Tuning a nanobody against a Pseudomonas DUF2845 protein

The target is a DUF2845 domain-containing protein from Pseudomonas: MKSLTCALAATLLIALDAQASTFRCESKLVSVGDRTVEVQRKCGEPASRNFIGYSETQSGRQEMQVEEWVYGPTNGMYHYLRFVGGRLSEIESQRN

The starting binder is a nanobody, numbered sequentially along its chain: EVQLVESGGGLVQAGGSLRLSCVASGIDIDKRWMAWYRQPPGNERDWVATIFRSEELYADSVKGRFTVSRDNAKNTLYLQMNSLEPEDTATYYCWDFRSKIWGQGTLVTVSS

The predicted pose of the binder on its target:
Amino acid sequence: MKSLTCALAATLLIALDAQASTFRCESKLVSVGDRTVEVQRKCGEPASRNFIGYSETQSGRQEMQVEEWVYGPTNGMYHYLRFVGGRLSEIESQRN
Amino acid sequence: EVQLVESGGGLVQAGGSLRLSCVASGIDIDKRWMAWYRQPPGNERDWVATIFRSEELYADSVKGRFTVSRDNAKNTLYLQMNSLEPEDTATYYCWDFRSKIWGQGTLVTVSS
């Protein structure tokens, strides 16, 4: 008699936030570090622009405006671009 | 549908404290930027504070006195207001940047 022992594998469920260093809008790429004018030139007008607040440098000597731009939906995906001081700092993609 | 319901406002003496609450439904506040704004009588709405993940941003006029926080289990956003001044008198609103939904507001009056 052969006994097949099913080992319970503990599946580590990792909630993946889709964060990337680049974003493709049609045939063009934007990258973390790009300025707002370059992103708009490559990707066009976002569906929305939101003022988020002001952030300070680690020294606390400079305030930088924080914005979020939204692109999409494209194939059910929304792309959230965070700008700090006019530079793209974070890209997050979510299905809604 | 998205709903935001503020509470906790009232009359308080200068130097006092209040904690405001904003209960959210139809969204998960842990997944997005949330903010507090205030509208002083006869004036425009002014940004007060924003929270997302571990990041908290504050307007200069409230730094060191106000603290934004959240309870994800209750889907509730908080604003702890300490060392209140008469200039803090306003209707306080909860705001969701992505749905662009305001709450109905809660009035805070700080008497001198």

None of these binders has been made or tested, so every structure and binding effect is a computed prediction.

The short version for W33S/F97V: better predicted binding. In the starting binder, Trp33 of CDR1 lies against target Ile52 and Arg82, and Phe97 of CDR3 against target Asn50, Phe51 and Ile52. Ser33 only grazes Ile52, while Val97 keeps Asn50 and Ile52. The binder's Phe52, in CDR2, now settles onto target Ile52 and Arg82, suggesting that removing bulk lets it approach, though neither change can be credited alone. This variant becomes the template, the best design so far, on which further changes are made.

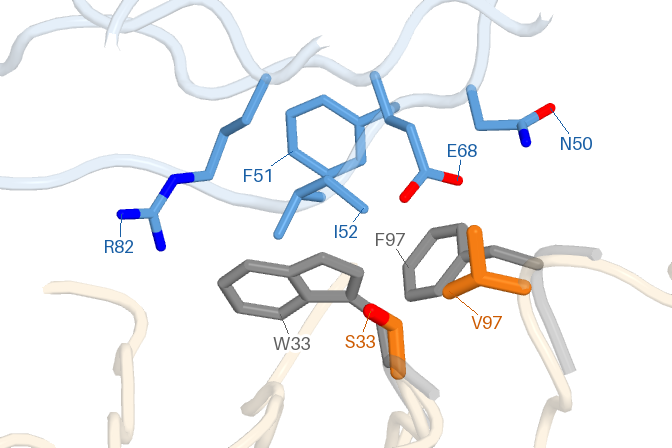
W33S/F97V, with old side chains in gray, new ones in orange, and target Asn50, Phe51, Ile52, Glu68 and Arg82 in blue. Only one of the repeated predictions is pictured each time, with dashes for its possible hydrogen bonds; the text counts only contacts that most of the models share.

The binder is next modified through L57I, and its predicted affinity falls sharply. Leu57 in CDR2 spans target Gly53, Tyr54, Ser55 and Val66, whereas isoleucine reaches only Ile52 and Gly53. Both side chains are hydrophobic, but isoleucine branches closer to the backbone, so shape is the likely problem. A new hydrogen bond from binder Trp47 to the backbone of target Ile52 does not compensate, and Leu57 stays.

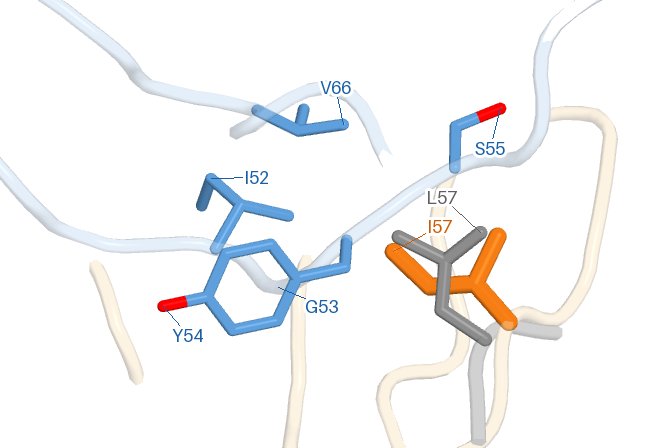
L57I beside target Ile52, Gly53, Tyr54, Ser55 and Val66.

Following T50P/Y58N/K100H, the modelled complex is far less stable. In the template's CDR2, Thr50 hydrogen-bonds to the backbone of target Ile52 and Tyr58 brushes target Tyr54, while Lys100 in CDR3 hydrogen-bonds to target Asn50. The variant cannot be placed reliably on the target and is dropped. Proline removes a hydroxyl and may distort the binder's strand, but any of these changes could contribute.

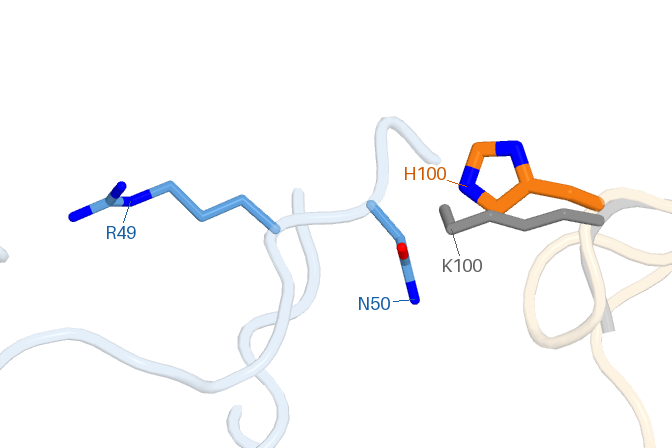
K100H near target Arg49 and Asn50, with the variant laid onto the template's pose.

Introduced alone, K100D is a major setback for predicted binding. It replaces the long, positive side chain that reaches target Asn50 with a short, negative one, and no dependable pose emerges. The length or charge of binder Lys100 therefore seems important, and the template keeps it.

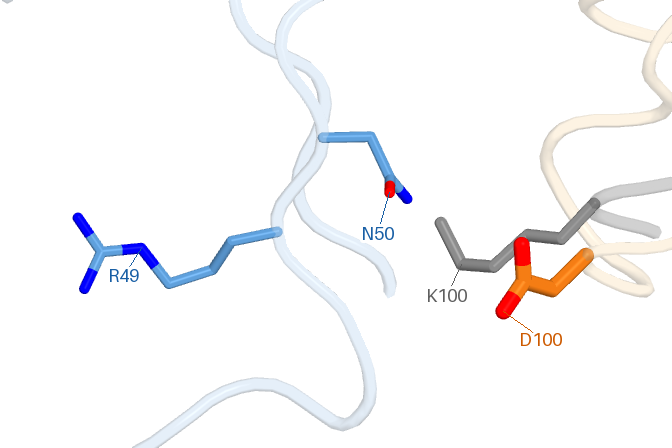
K100D beside target Arg49 and Asn50.

E55D/V97I leaves the binder's predicted hold on the target about as it was. Shortening Glu55 in CDR2 to aspartate removes its salt bridge with target Arg82, while Ile97 touches target Asn50 and Ile52 just as valine does. Unless the effects cancel, the bridge appears dispensable and the extra carbon at position 97 tolerable. Neither change is carried forward.

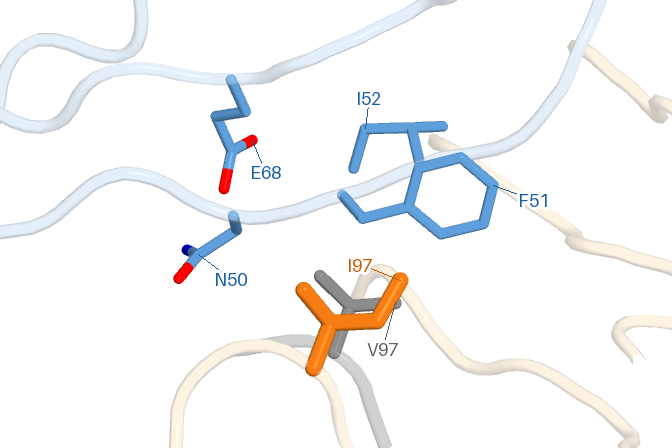
V97I among target Asn50, Phe51, Ile52 and Glu68.

A flag on S33E/F52Y/Y58P: a large affinity loss is predicted. The template's small Ser33 and aromatic Phe52 both sit by target Ile52, and its Tyr58 only skims target Tyr54. With no trustworthy pose for the variant, crowding around Ile52 and backbone strain from proline are only possibilities. The template stands.

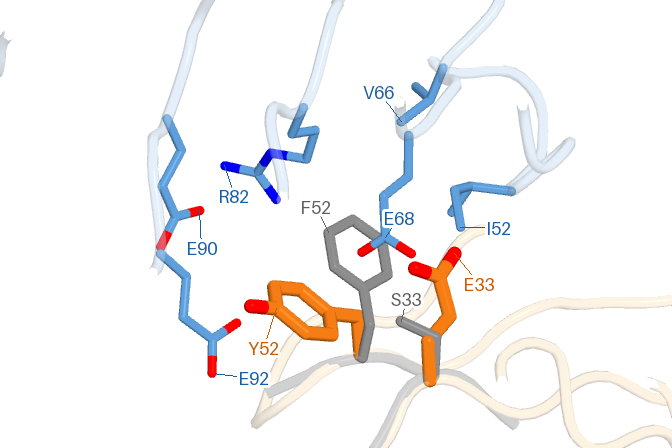
S33E/F52Y near target Ile52, Val66, Glu68 and Arg82, with the variant laid onto the template's pose.

In short, L57E likely means much worse binding. A carboxylate replaces the leucine resting on target Gly53, Tyr54, Ser55 and Val66, and the binder finds no convincing placement. Burying a charge against backbone and a valine is probably costly, and the change is discarded.

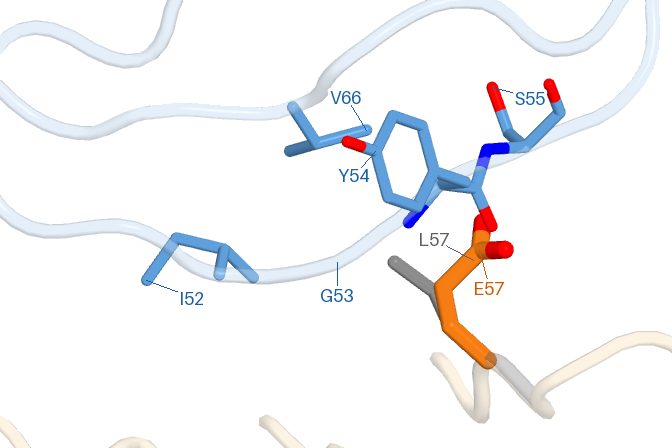
L57E near target Gly53, Tyr54, Ser55 and Val66, with the variant laid onto the template's pose.

When the binder is modified through R98Q, its predicted affinity rises. Arg98 in CDR3 forms salt bridges with target Glu68 and Glu92, leans on Tyr80 and hydrogen-bonds to Gln94. Gln98 instead nestles against target Val70 and Tyr80 and hydrogen-bonds to the latter. In CDR1, binder Lys31 gains packing and a backbone hydrogen bond with target Gln94, and binder Ser33 bonds to target Glu68. Binder Arg53 and Glu55 lose their bridges to target Glu92 and Arg82, respectively, and binder Leu57 leaves target Tyr54. A compact neutral side chain may let CDR1 fit more closely, outweighing the lost charge pairs. R98Q joins the template.

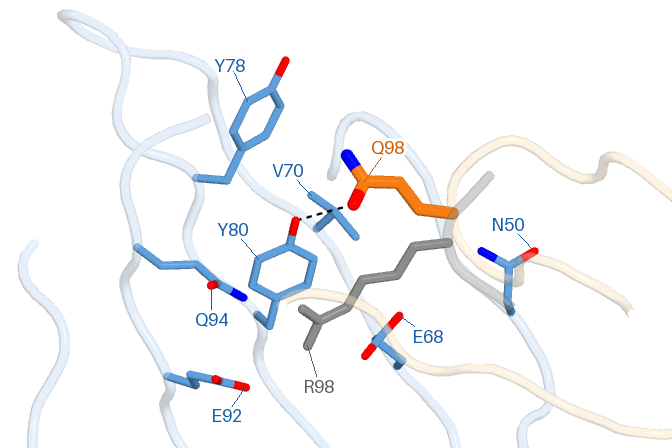
R98Q among target Glu68, Val70, Tyr80, Glu92 and Gln94.

Following R53N/Y58F, the complex is predicted to be less stable. Arg53 in CDR2 has a salt bridge with target Glu90 and rests against Glu92, whereas Asn53 touches and hydrogen-bonds to Glu90 alone. Neither aromatic residue at binder position 58 makes a lasting contact, so the reduced reach or lost charge at 53 is the likelier cause. The pair is set aside.

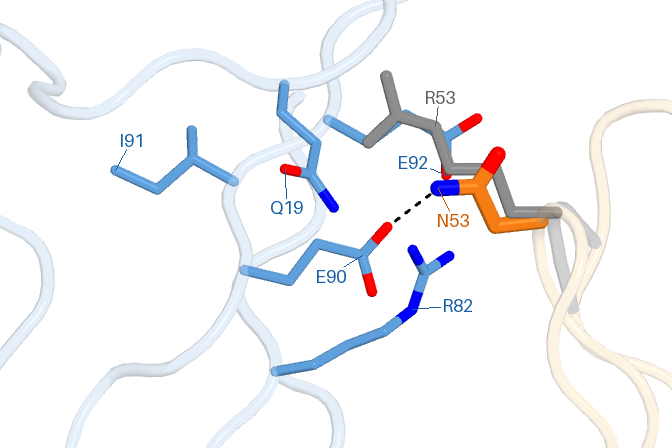
R53N near target Arg82, Glu90, Ile91 and Glu92.

Introduced into the template, S33Y is a severe setback for computed binding. Binder Ser33 by now hydrogen-bonds to target Glu68 and Arg82, and with tyrosine there is no reliable pose. Tyrosine also has a hydroxyl, but carries it on a large ring that probably does not fit this arrangement. Serine stays.

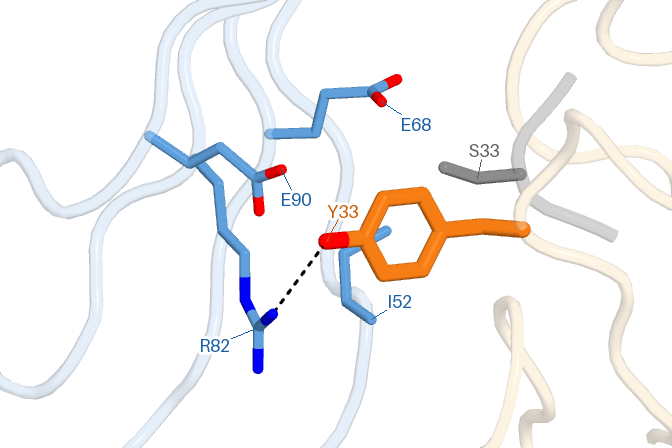
S33Y beside target Ile52, Glu68, Arg82 and Glu90.

R32K/L57F/Q98N leaves the modelled hold far looser than the template's. In CDR1, Lys32 gives up arginine's faint contact with target Tyr80 and Gln94. Binder Phe57 keeps target Val66 but trades Gly53 for Ile52, and the shorter Asn98 abandons target Val70 and Tyr80 to bond with Glu68. The links from binder Lys31 to target Gln94 and binder Ser33 to target Glu68 also vanish. The blame cannot be divided from this variant alone, and nothing is kept.

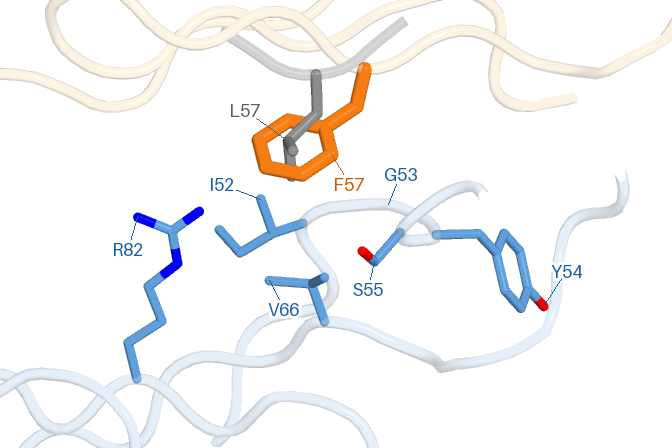
L57F near target Ile52, Gly53, Val66 and Arg82.

S33R/R53P/K100L is flagged for a steep loss of predicted affinity. It removes the binder's polar links to target Glu68 and Arg82 (from Ser33), Glu90 (from Arg53) and Asn50 (from Lys100). Disturbing every CDR at once yields no credible pose and no single culprit, so the template is unchanged.

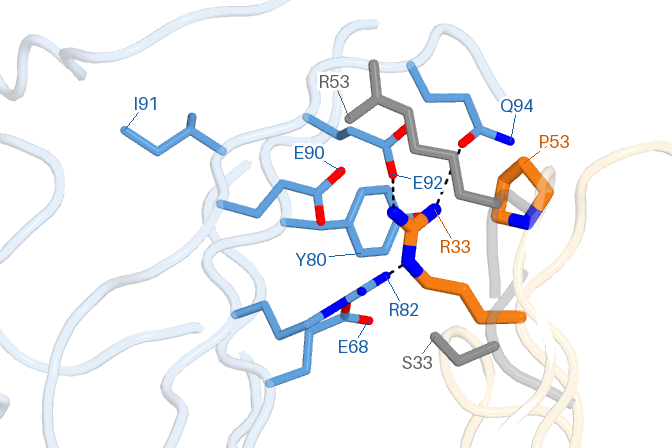
S33R/R53P among target Glu68, Tyr80, Arg82, Glu90 and Glu92.

The short version for L57N/V97H: likely worse binding. In the template, Leu57 covers target Gly53 and Val66, while Val97 touches target Asn50 and Ile52 and makes a backbone hydrogen bond to Asn50. The variant docks differently, with Asn57 on target Ile52 and His97 on target Phe51. These aliphatic residues may help set the binder's orientation, and both are retained.

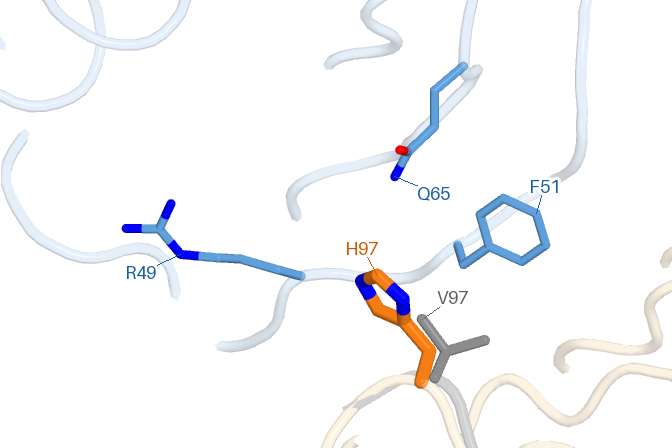
V97H near target Arg49, Phe51 and Gln65, with the old binder laid onto the new pose.

With the binder modified through Y58F alone, predicted affinity holds about steady. Neither ring has a persistent target contact, so the hydroxyl seems unimportant, and binder Arg53 comes near the like-charged target Arg82 without evident cost. This supports R53N as the source of the loss in R53N/Y58F. The template keeps Tyr58.

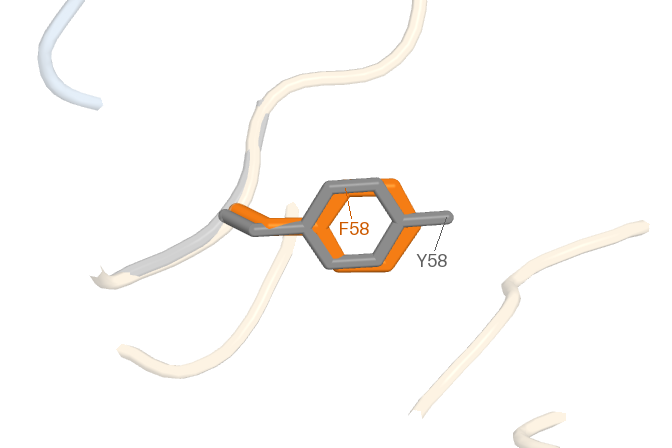
Y58F, with no target residue close enough to be drawn.

Following L57F by itself, the computed complex is much less stable. The ring again touches target Ile52 and Val66 instead of Gly53 and Val66, and again binder Lys31 loses target Gln94 and binder Ser33 loses target Glu68. The extra bulk plausibly disturbs how CDR1 sits. Binder Arg53 and Glu55 regain bridges to target Glu92 and Arg82, and binder Phe52 reaches target Glu68, but these do not rescue the change.

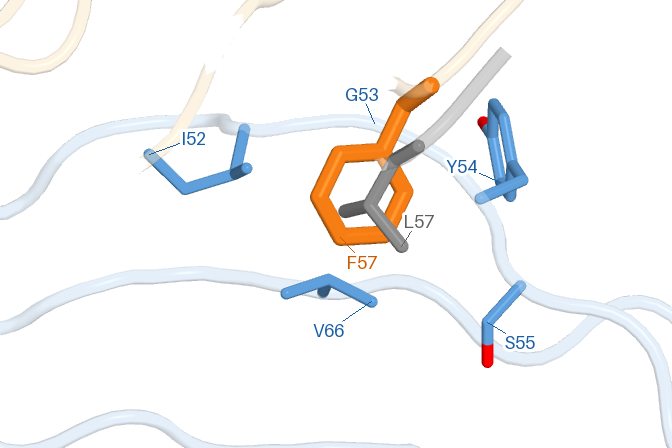
L57F beside target Ile52, Gly53, Tyr54, Ser55 and Val66.

Introduced together, S33D/F52L is a large setback for predicted binding. Asp33 replaces serine's hydrogen bonds with a negative charge beside target Glu68, probably a repulsive pairing, and Leu52 keeps target Ile52 but loses Arg82. The pose shifts: binder Arg53 leaves target Glu90 for Glu68, Tyr80 and Glu92, binder Lys31 loses its bond to target Gln94, and binder Leu57 slips off target Gly53. Both changes are dropped.

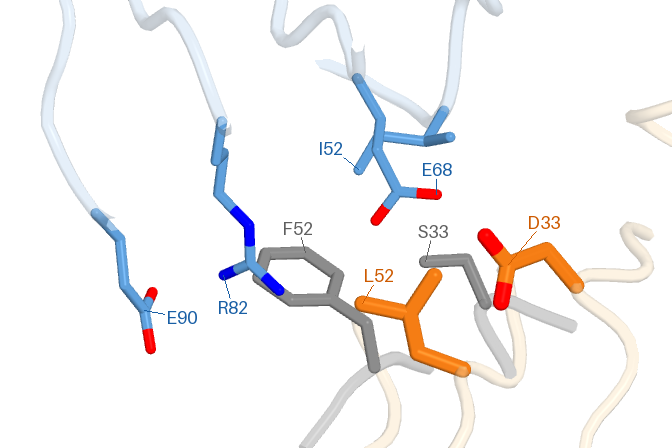
S33D/F52L near target Ile52, Glu68, Arg82 and Glu90.

T50L/F52Y/R53N leaves the expected grip on the target much looser. In the template, Thr50 bonds to the backbone of target Ile52, Phe52 covers target Ile52 and Arg82, and Arg53 pairs with target Glu90. Leucine adds bulk and lacks threonine's hydroxyl, which may matter, but the variant's placement is too uncertain to assign a cause. It is not adopted.

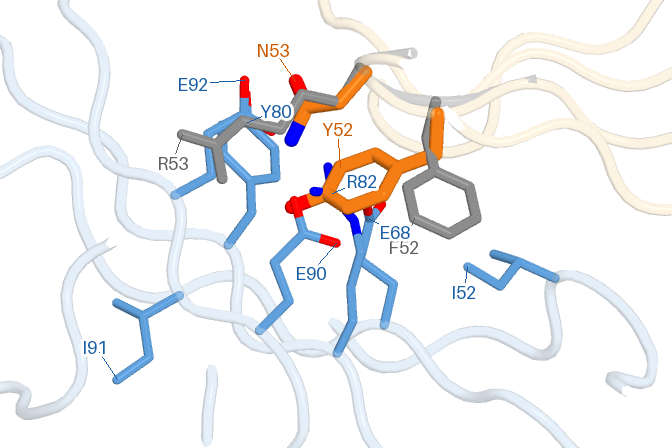
F52Y/R53N near target Ile52, Arg82, Glu90 and Glu92, with the variant laid onto the template's pose.

The flag on L57Y is a large predicted affinity loss. Like phenylalanine, tyrosine trades target Gly53 for Ile52 while keeping Val66, and it adds a hydrogen bond to target Arg82. Meanwhile binder Ser33 loses its own bond to Arg82, binder Arg53 moves its bridge from target Glu90 to Glu92, and binder Val97 leaves target Ile52. A ring here again seems to upset other contacts, so leucine remains.

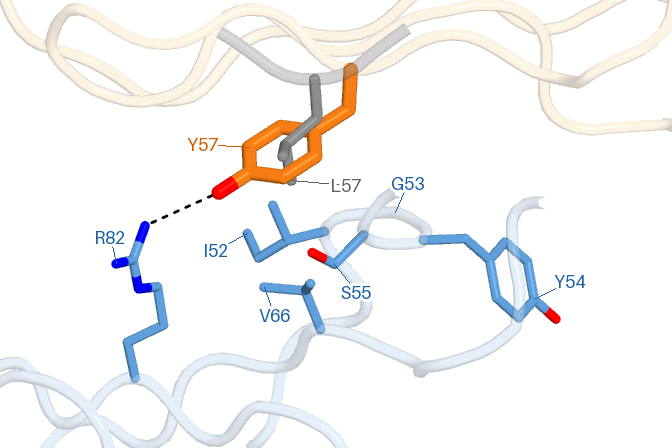
L57Y beside target Ile52, Gly53, Val66 and Arg82.

In short, D28V/R53N/E55T likely gives better binding. Asp28 in CDR1 has no lasting contact, but Val28 lies against target Gln94 and makes a backbone hydrogen bond to it. Asn53 replaces arginine's bridge to target Glu90 with hydrogen bonds and packing to both Glu90 and Glu92. Thr55 makes no steady contact, yet removes a negative charge near target Glu90. Binder Lys31 also gains a backbone hydrogen bond to target Arg82, plus packing and a salt bridge with Glu92. Since R53N fares worse alongside Y58F, asparagine may suit this acidic patch only once nearby binder acids are gone, though no variant isolates that. All three changes are kept.

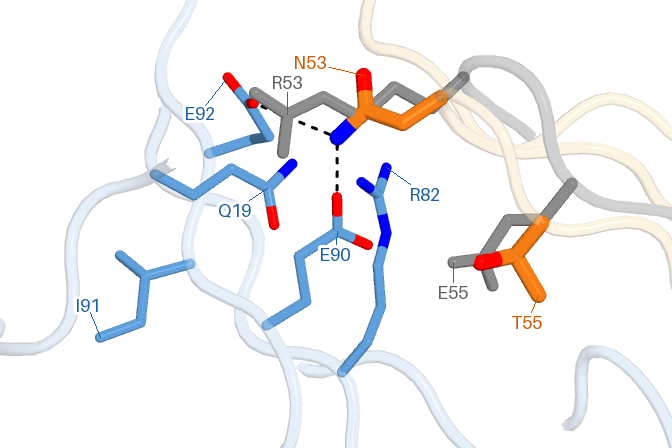
R53N/E55T near target Arg82, Glu90, Ile91 and Glu92.

The best design overall carries D28V/W33S/R53N/E55T/F97V/R98Q, has a confidently modelled interface, and is predicted to bind far better than the start: EVQLVESGGGLVQAGGSLRLSCVASGIVIDKRSMAWYRQPPGNERDWVATIFNSTELYADSVKGRFTVSRDNAKNTLYLQMNSLEPEDTATYYCWDVQSKIWGQGTLVTVSS

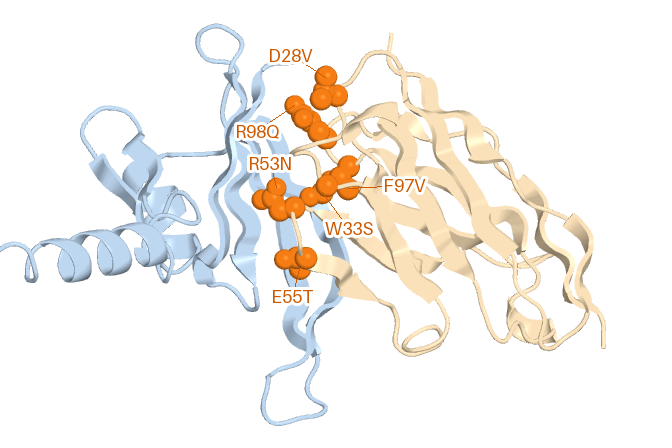
The final complex, with the target in pale blue, the binder in pale orange and side chains that differ from the start as orange spheres.

The predictions favor a binder that fits closely against the target's strands, particularly around target Ile52. That residue is met by binder Thr50, which bonds to its backbone, by the ring of Phe52, by a modest aliphatic side chain at 97, and by a small serine at 33 that also bonds to target Glu68 and Arg82. Framework Trp47, never varied, covers target Phe51, Gly53 and Tyr54. Binder position 57 favors leucine, the only residue tried that touches both target Gly53 and Val66. In CDR3, the predictions prefer glutamine at 98 for target Val70 and Tyr80, and lysine at 100 for target Asn50. Around target Glu90, Glu92 and Gln94, they favor binder Val28, Lys31 and Asn53 together with an uncharged residue at 55.

They disfavor bulky or charged replacements for binder Ser33, aromatic, polar or beta-branched residues at 57, aspartate at 100, and binder acids facing the target's glutamates. Every variant with a new proline in CDR2 also fares poorly, though always in company with other changes. Across these models, well-fitted side chains and hydrogen bonds appear to count for more than added bulk or extra salt bridges.